Engineer: The target is a DUF6972 domain-containing protein from Cyanophyceae: MSGIDRELTLETRTSLIDKHLPGTQKAESELESEGIVHLFNDRETMERVVTEIKLRGERTGSDDLEDNYERYGLYFSEPIGYILKADGTRIPLQYGEIKIKKTTGKYHVIPRTRPRTSY

The starting nanobody is: EVQLVESGGGLVQPGRSLTLSCAASGFTFSNYIMGWYRQAPGKQRELVAAISNVYIKYADSVKGRFTISRDNAKNSIYLQMNSLRPEDTALYYCALKVDLGDDDKDKTQRYWGQGTQVTVSS

Predicted structure:
Amino acid sequence: MSGIDRELTLETRTSLIDKHLPGTQKAESELESEGIVHLFNDRETMERVVTEIKLRGERTGSDDLEDNYERYGLYFSEPIGYILKADGTRIPLQYGEIKIKKTTGKYHVIPRTRPRTSY
Amino acid sequence: EVQLVESGGGLVQPGRSLTLSCAASGFTFSNYIMGWYRQAPGKQRELVAAISNVYIKYADSVKGRFTISRDNAKNSIYLQMNSLRPEDTALYYCALKVDLGDDDKDKTQRYWGQGTQVTVSS
């Protein structure tokens, strides 16, 4: 059985959401400070990705306390976002990941190339 | 300063039960996770069970036999260990991970107790 079989609470720290949306101040700050930022195509795409992961995402990550999050993810057949580099380079992303904080139960979603494999 | 005090270990026969307790003190944070780890001689320390207000996880080897629970009023967790086997013999450690994060970054601090010995033997 895939998917997330429980109700989820959206993260209240809005900076964790905004930094993955194009055009936000947080995304621009992340690009400037880190040289790279992972962005969804737009908010509508981010919301669709959350819906699909809730329905059919796969549990990944570690149950050990090293990982602060429960993680569920899903590959999409078309890009859902991109990595933006400071030089303007864009690299398409096709993996979405819901992160649920183990201490609070609040979630946000990020676009990735693949499931996280080290912590 | 944070302190974790385990109790409840001992020598028991296979098939019997024990309850471990861990009392945590010296902190005021509301977002934290606690758990039990164990280490047998010659083996790496492994997670047994973890609990927060919203998360519970068990190692596969103890599912159905062990139950973790939490008393928020006492800042304590318990591990009910039923149907004990010789393979459960280990030093059991209480662990606490405190979430110190803010809007911009996750920041955590981890603490360990000194351990309580569980020996399952005829």

Analyst: All structures and binding changes here are computational predictions, not measurements.

Engineer: Numbering each chain sequentially, what does Y55R in the nanobody's CDR2 do?

Analyst: It is predicted to diminish binding greatly. Tyr55 rests against the target's Glu70 and Lys102, and with arginine there is no reliable placement for the nanobody. A flat ring probably suits those long side chains better than a flexible, charged group. The starting design remains the current lead.

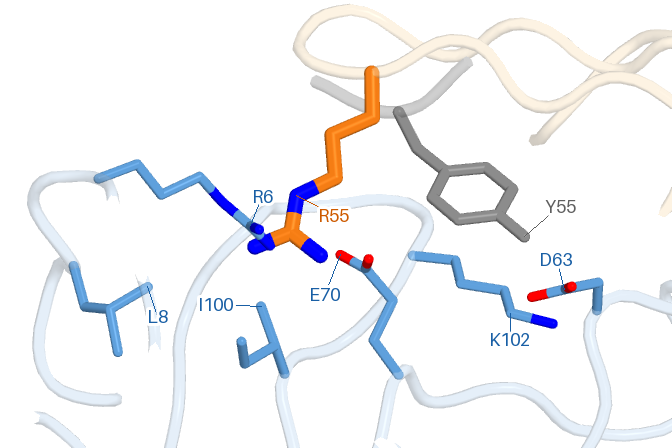
Y55R overlaid on the earlier pose near target Asp63, Glu70 and Lys102, with the old side chain gray, the new one orange and target residues blue. The close-ups each come from a single predicted structure, whose polar contacts are dashed; a bond that most other predictions lack is treated as absent in the text.

Engineer: What about D104L in CDR3?

Analyst: Predicted binding is about the same. Asp104 forms a salt bridge with target Lys26, whereas leucine only grazes that residue and Ser15. The bridge therefore seems dispensable, but leucine offers no advantage, and Asp104 stays.

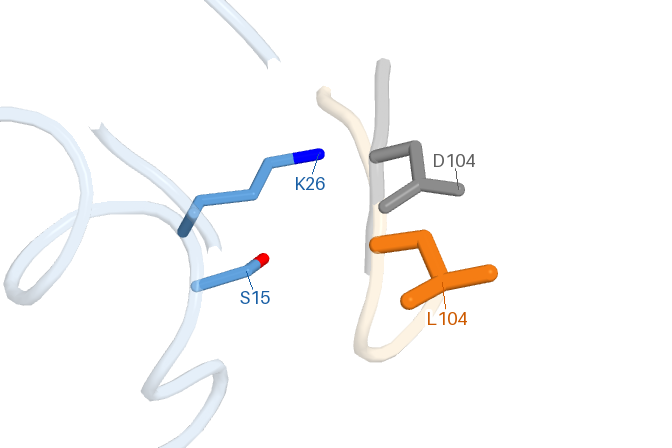
D104L beside target Ser15 and Lys26.

Engineer: And D102Q with D103W, in the same loop?

Analyst: The modelled interface improves. These positions keep their backbone hydrogen bonds to target Arg13 and Ser15, respectively, and Trp103 also lies against Ser15. The extra packing may help, as may shedding two negative charges, but neither substitution is tested alone. This mutant becomes the current lead.

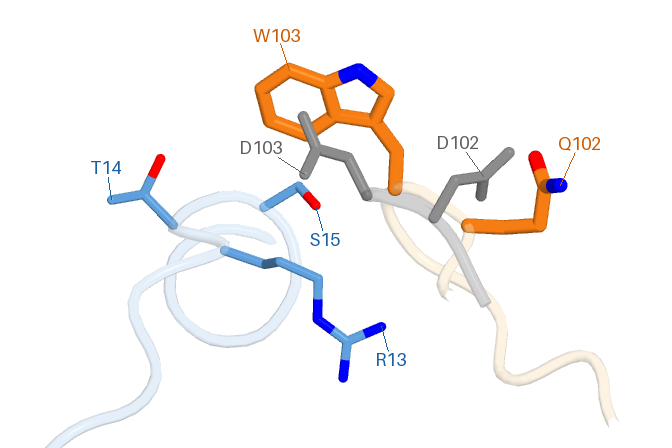
D102Q and D103W with target Arg13, Thr14 and Ser15.

Engineer: How does K97N, early in CDR3, fare?

Analyst: It is disfavored by the calculation. Like lysine, asparagine touches target Leu65 and hydrogen bonds to its backbone, but it misses the bond to target Asn68. The nanobody shifts, losing contacts from its Asn31, Tyr55 and Asp99 to the target's Thr104, Asp63 and Thr103, respectively. In this setting, the shorter side chain may unsettle the wider fit. Lys97 stays.

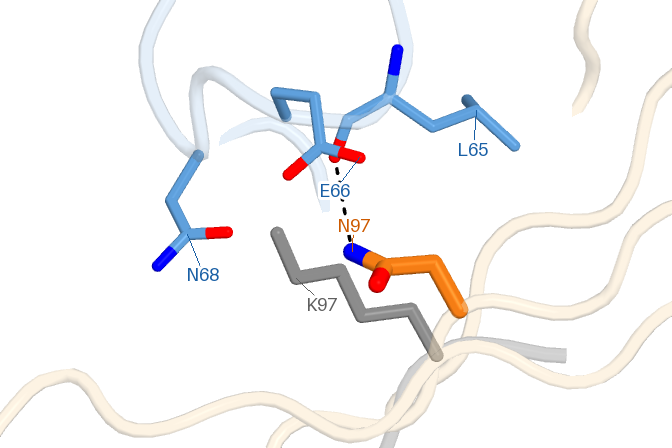
K97N near target Leu65, Glu66 and Asn68.

Engineer: Suppose Y55H is combined with R110K in CDR3?

Analyst: That mutant is far less likely to bind, by the model, and is dropped. In the current lead, Tyr55 hydrogen bonds to target Asp63 on top of its packing, and Arg110 pairs with target Glu66. The mutant has no dependable pose. Histidine's smaller, more polar ring may be a poor stand-in, though R110K could contribute.

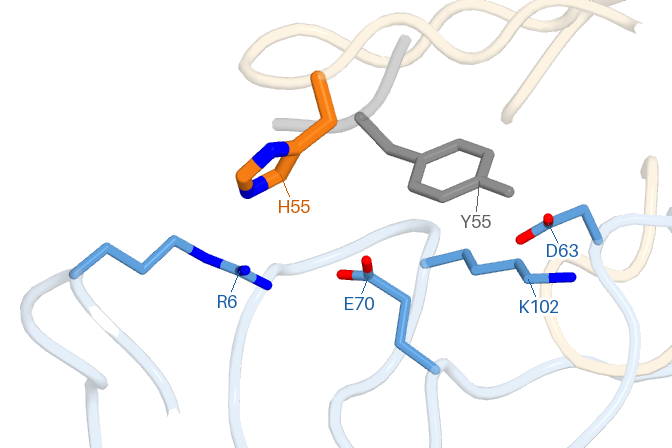
Y55H superimposed on the earlier pose, with target Arg6, Asp63, Glu70 and Lys102.

Engineer: What happens with Y55D plus K105W in CDR3?

Analyst: The modelled interface deteriorates sharply, leaving no trustworthy arrangement to inspect. Lys105 only brushes target Arg13, so it has little contact to lose, although tryptophan's bulk could interfere. Aspartate at 55 removes the ring and would put negative charge near target Asp63 and Glu70, a plausible source of trouble. Neither substitution is kept.

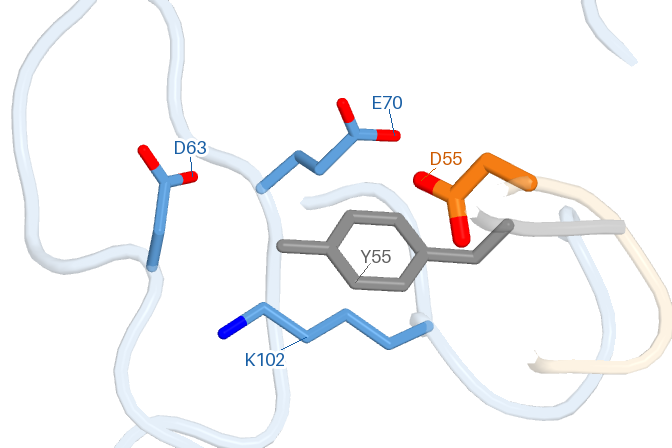
Y55D placed on the earlier pose among target Asp63, Glu70 and Lys102.

Engineer: What does R110Y do by itself?

Analyst: The calculation is essentially indifferent. Arginine's salt bridge to target Glu66 gives way to tyrosine's hydrogen bonds with the backbone of target Leu65 and Glu66, plus packing against Leu65. It looks like an even trade, and the current lead stands.

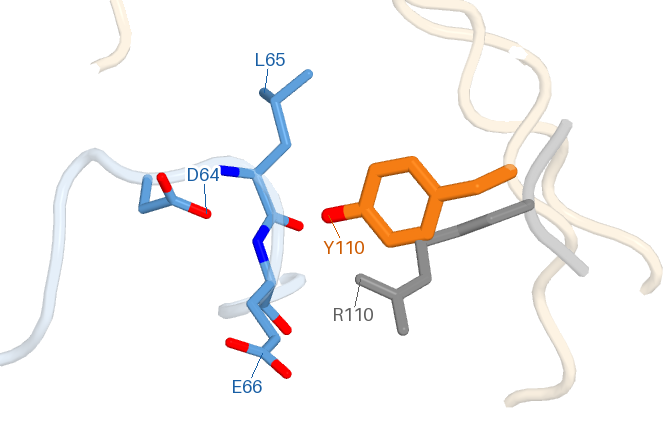
R110Y alongside target Asp64, Leu65 and Glu66.

Engineer: And R110L?

Analyst: This mutant is predicted to bind more tightly. Leucine gives up the bridge to target Glu66 and makes no consistent contact of its own. Elsewhere, the nanobody's Asp104 settles against target Ser15, while its Tyr55 loses the hydrogen bond to target Asp63. These contacts do not readily explain the gain. Leu110 joins the current lead.

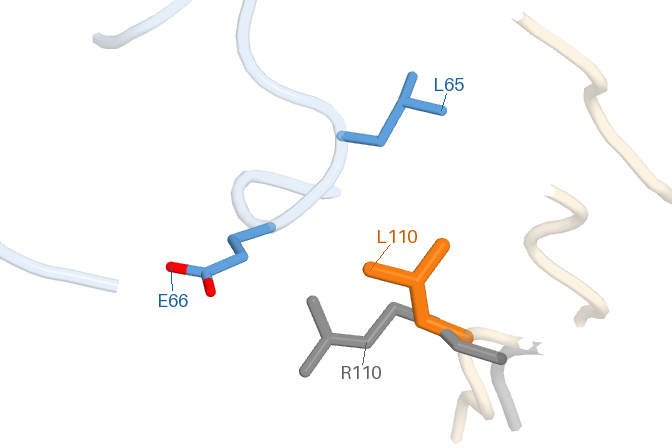
R110L with target Leu65 and Glu66.

Engineer: How about K97R and D106I, both in CDR3?

Analyst: Predicted binding hardly moves. Arg97 keeps the bond to the backbone of target Leu65 and leans on Asn68 instead of hydrogen bonding to it. Ile106 loses all of aspartate's contacts: salt bridges to target Arg13 and Lys101, and a hydrogen bond and packing with Tyr69. Framework Leu47 gains contact with target Asp63. Why those losses cost so little is unclear, and neither substitution is carried forward.

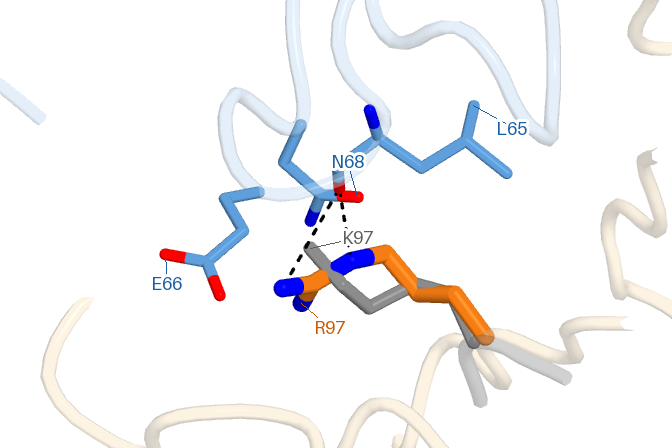
K97R next to target Leu65, Glu66 and Asn68.

Engineer: What if I33L in CDR1 accompanies K97N?

Analyst: The pair is predicted to boost binding. Leu33 still touches target Leu65 but exchanges Thr103 for Lys102. Asn97 now hydrogen bonds to both target Asn68 and the Leu65 backbone, while nestling against Leu65. The nanobody's Leu47, Val54 and Asp104 gain packing with target Asp63, Thr103 and Lys19, respectively, as some other packing disappears.

Since K97N alone is disfavored in an earlier background, its effect probably depends on its surroundings, which now include both Leu33 and Leu110. This mutant becomes the current lead.

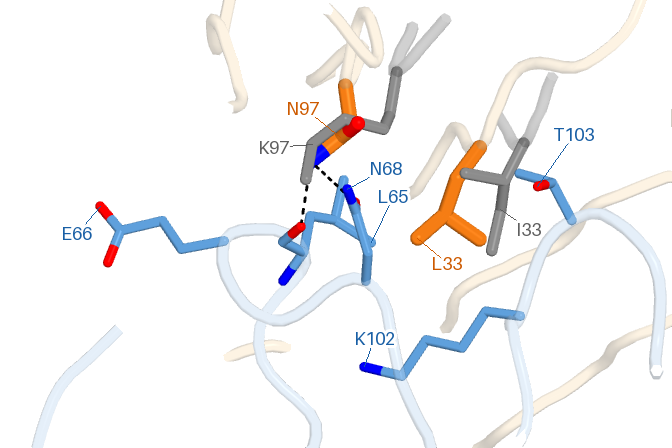
I33L and K97N amid target Leu65, Glu66, Asn68, Lys102 and Thr103.

Engineer: What comes of N97K together with W103E?

Analyst: The modelled interface is about as good as before. Lys97 makes the same hydrogen bonds as asparagine, without the packing against target Leu65. Trp103 only skims the target in the current lead, whereas Glu103 contacts target Arg13 and makes a backbone hydrogen bond to Ser15. The nanobody's Asp106 gains a salt bridge to target Arg13 as its Asp104 loses one to Lys19. The loop seems to swap comparable contacts, and the current lead is retained.

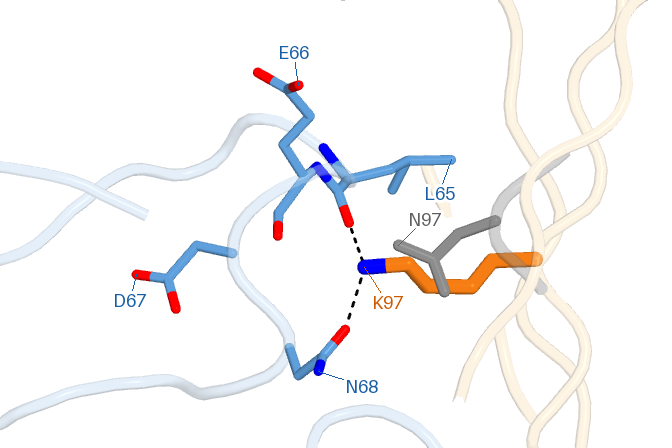
N97K with target Leu65, Glu66, Asp67 and Asn68.

Engineer: And G35Y in CDR1 with A95F in CDR3?

Analyst: The calculation strongly disfavors them. Gly35 and Ala95 are both tiny and lie just within reach of target Leu65. With two aromatic rings there, no credible pose emerges. They probably crowd the space for that leucine or disturb the nanobody's own packing, though either could be responsible. Both small residues stay.

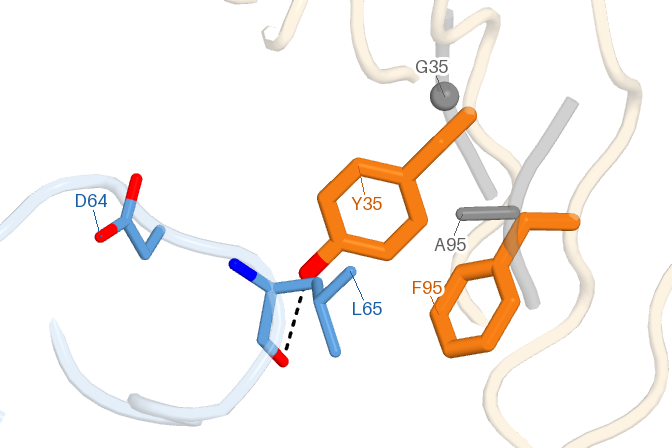
G35Y and A95F near target Asp64 and Leu65.

Engineer: How does Y55R behave alongside D99E in CDR3?

Analyst: That mutant is predicted to bind much more weakly, and is set aside. Arg55 forms a salt bridge with target Glu70, while Glu99 keeps aspartate's bridge to target Lys101 and adds a hydrogen bond to Asn68. However, the ring's packing against target Glu70 and Lys102 is gone, as is framework Tyr37's hydrogen bond to target Asp64. The new polar contacts apparently cannot compensate, consistent with Y55R alone.

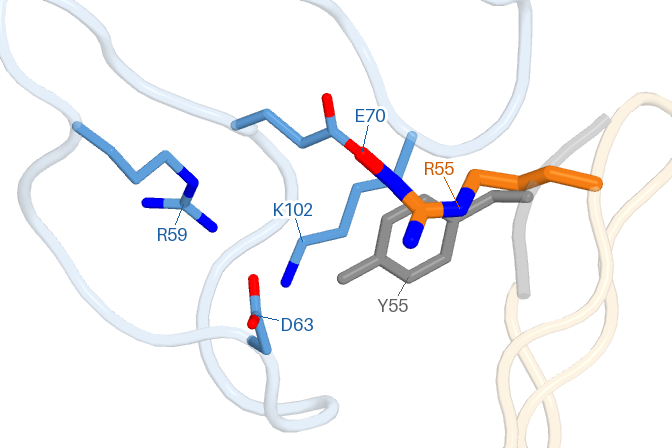
Y55R among target Arg59, Asp63, Glu70 and Lys102.

Engineer: What about N31S in CDR1 with N97R?

Analyst: The modelled interface deteriorates. Either residue at 31 makes only glancing contact with target Thr103 and Thr104. Arg97 bonds to the backbone of target Leu65 and Glu66 and rests on Asn68, but lacks asparagine's hydrogen bond to Asn68 and packing with Leu65. The nanobody's Asp106 also loses a bridge to target Lys99. Arginine may fit less well here, but it is tolerated in an earlier pair and N31S is not tested separately. The current lead holds.

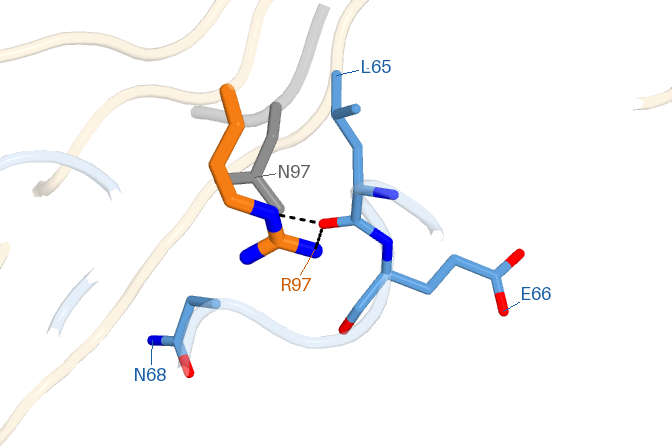
N97R beside target Leu65, Glu66 and Asn68.

Engineer: And Y55Q with L110H?

Analyst: By the model, binding becomes far less likely. In the current lead, Tyr55 lies against target Glu70 and Lys102, and Leu110 now rests on target Leu65 and Glu66. The mutant cannot be placed with confidence. Losing tyrosine is the likelier cause, given the other mutants at 55, but His110 may share the blame. Neither is kept.

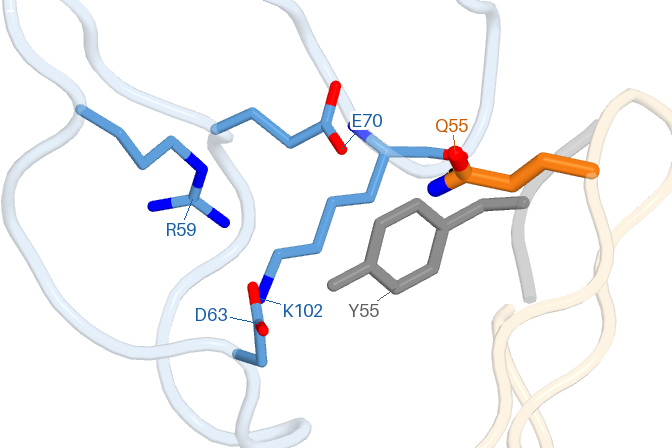
Y55Q overlaid on the earlier pose, with target Arg59, Asp63, Glu70 and Lys102.

Engineer: Which design ranks highest overall?

Analyst: The current lead, carrying I33L, K97N, D102Q, D103W and R110L. The calculation favors it greatly over the start, with moderate confidence in its interface. Its sequence is: EVQLVESGGGLVQPGRSLTLSCAASGFTFSNYLMGWYRQAPGKQRELVAAISNVYIKYADSVKGRFTISRDNAKNSIYLQMNSLRPEDTALYYCALNVDLGQWDKDKTQLYWGQGTQVTVSS

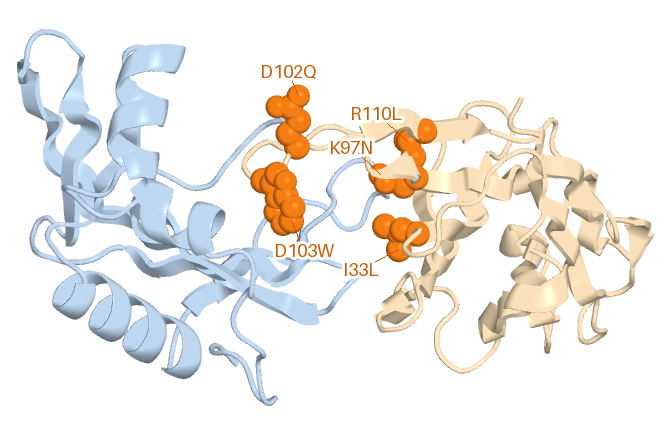
The whole final complex, with the target pale blue, the nanobody pale orange and side chains that differ from the start as orange spheres.

Engineer: What does this target want from a binder?

Analyst: The predictions most clearly favor tyrosine at nanobody position 55, against target Glu70 and Lys102. Every mutant replacing it fares far worse. They also favor a close fit around target Leu65, supplied by the nanobody's Leu33, Tyr37, Leu47, Asn97 and Leu110, with small residues at 35 and 95. Position 97 seems best served by a side chain that hydrogen bonds to both target Asn68 and the Leu65 backbone, as asparagine or lysine can in a suitable setting.

Around that center, the nanobody's Tyr37, Ser52, Lys57 and Asp99 make polar contacts with target Asp64, Lys102, Asp63 and Lys101, respectively, though none is tested alone. CDR3 positions 103, 104 and 106 appear more tolerant, even where they form salt bridges. The predictions argue against adding bulk at both 35 and 95, and against trading Tyr55's packing for a charge pair.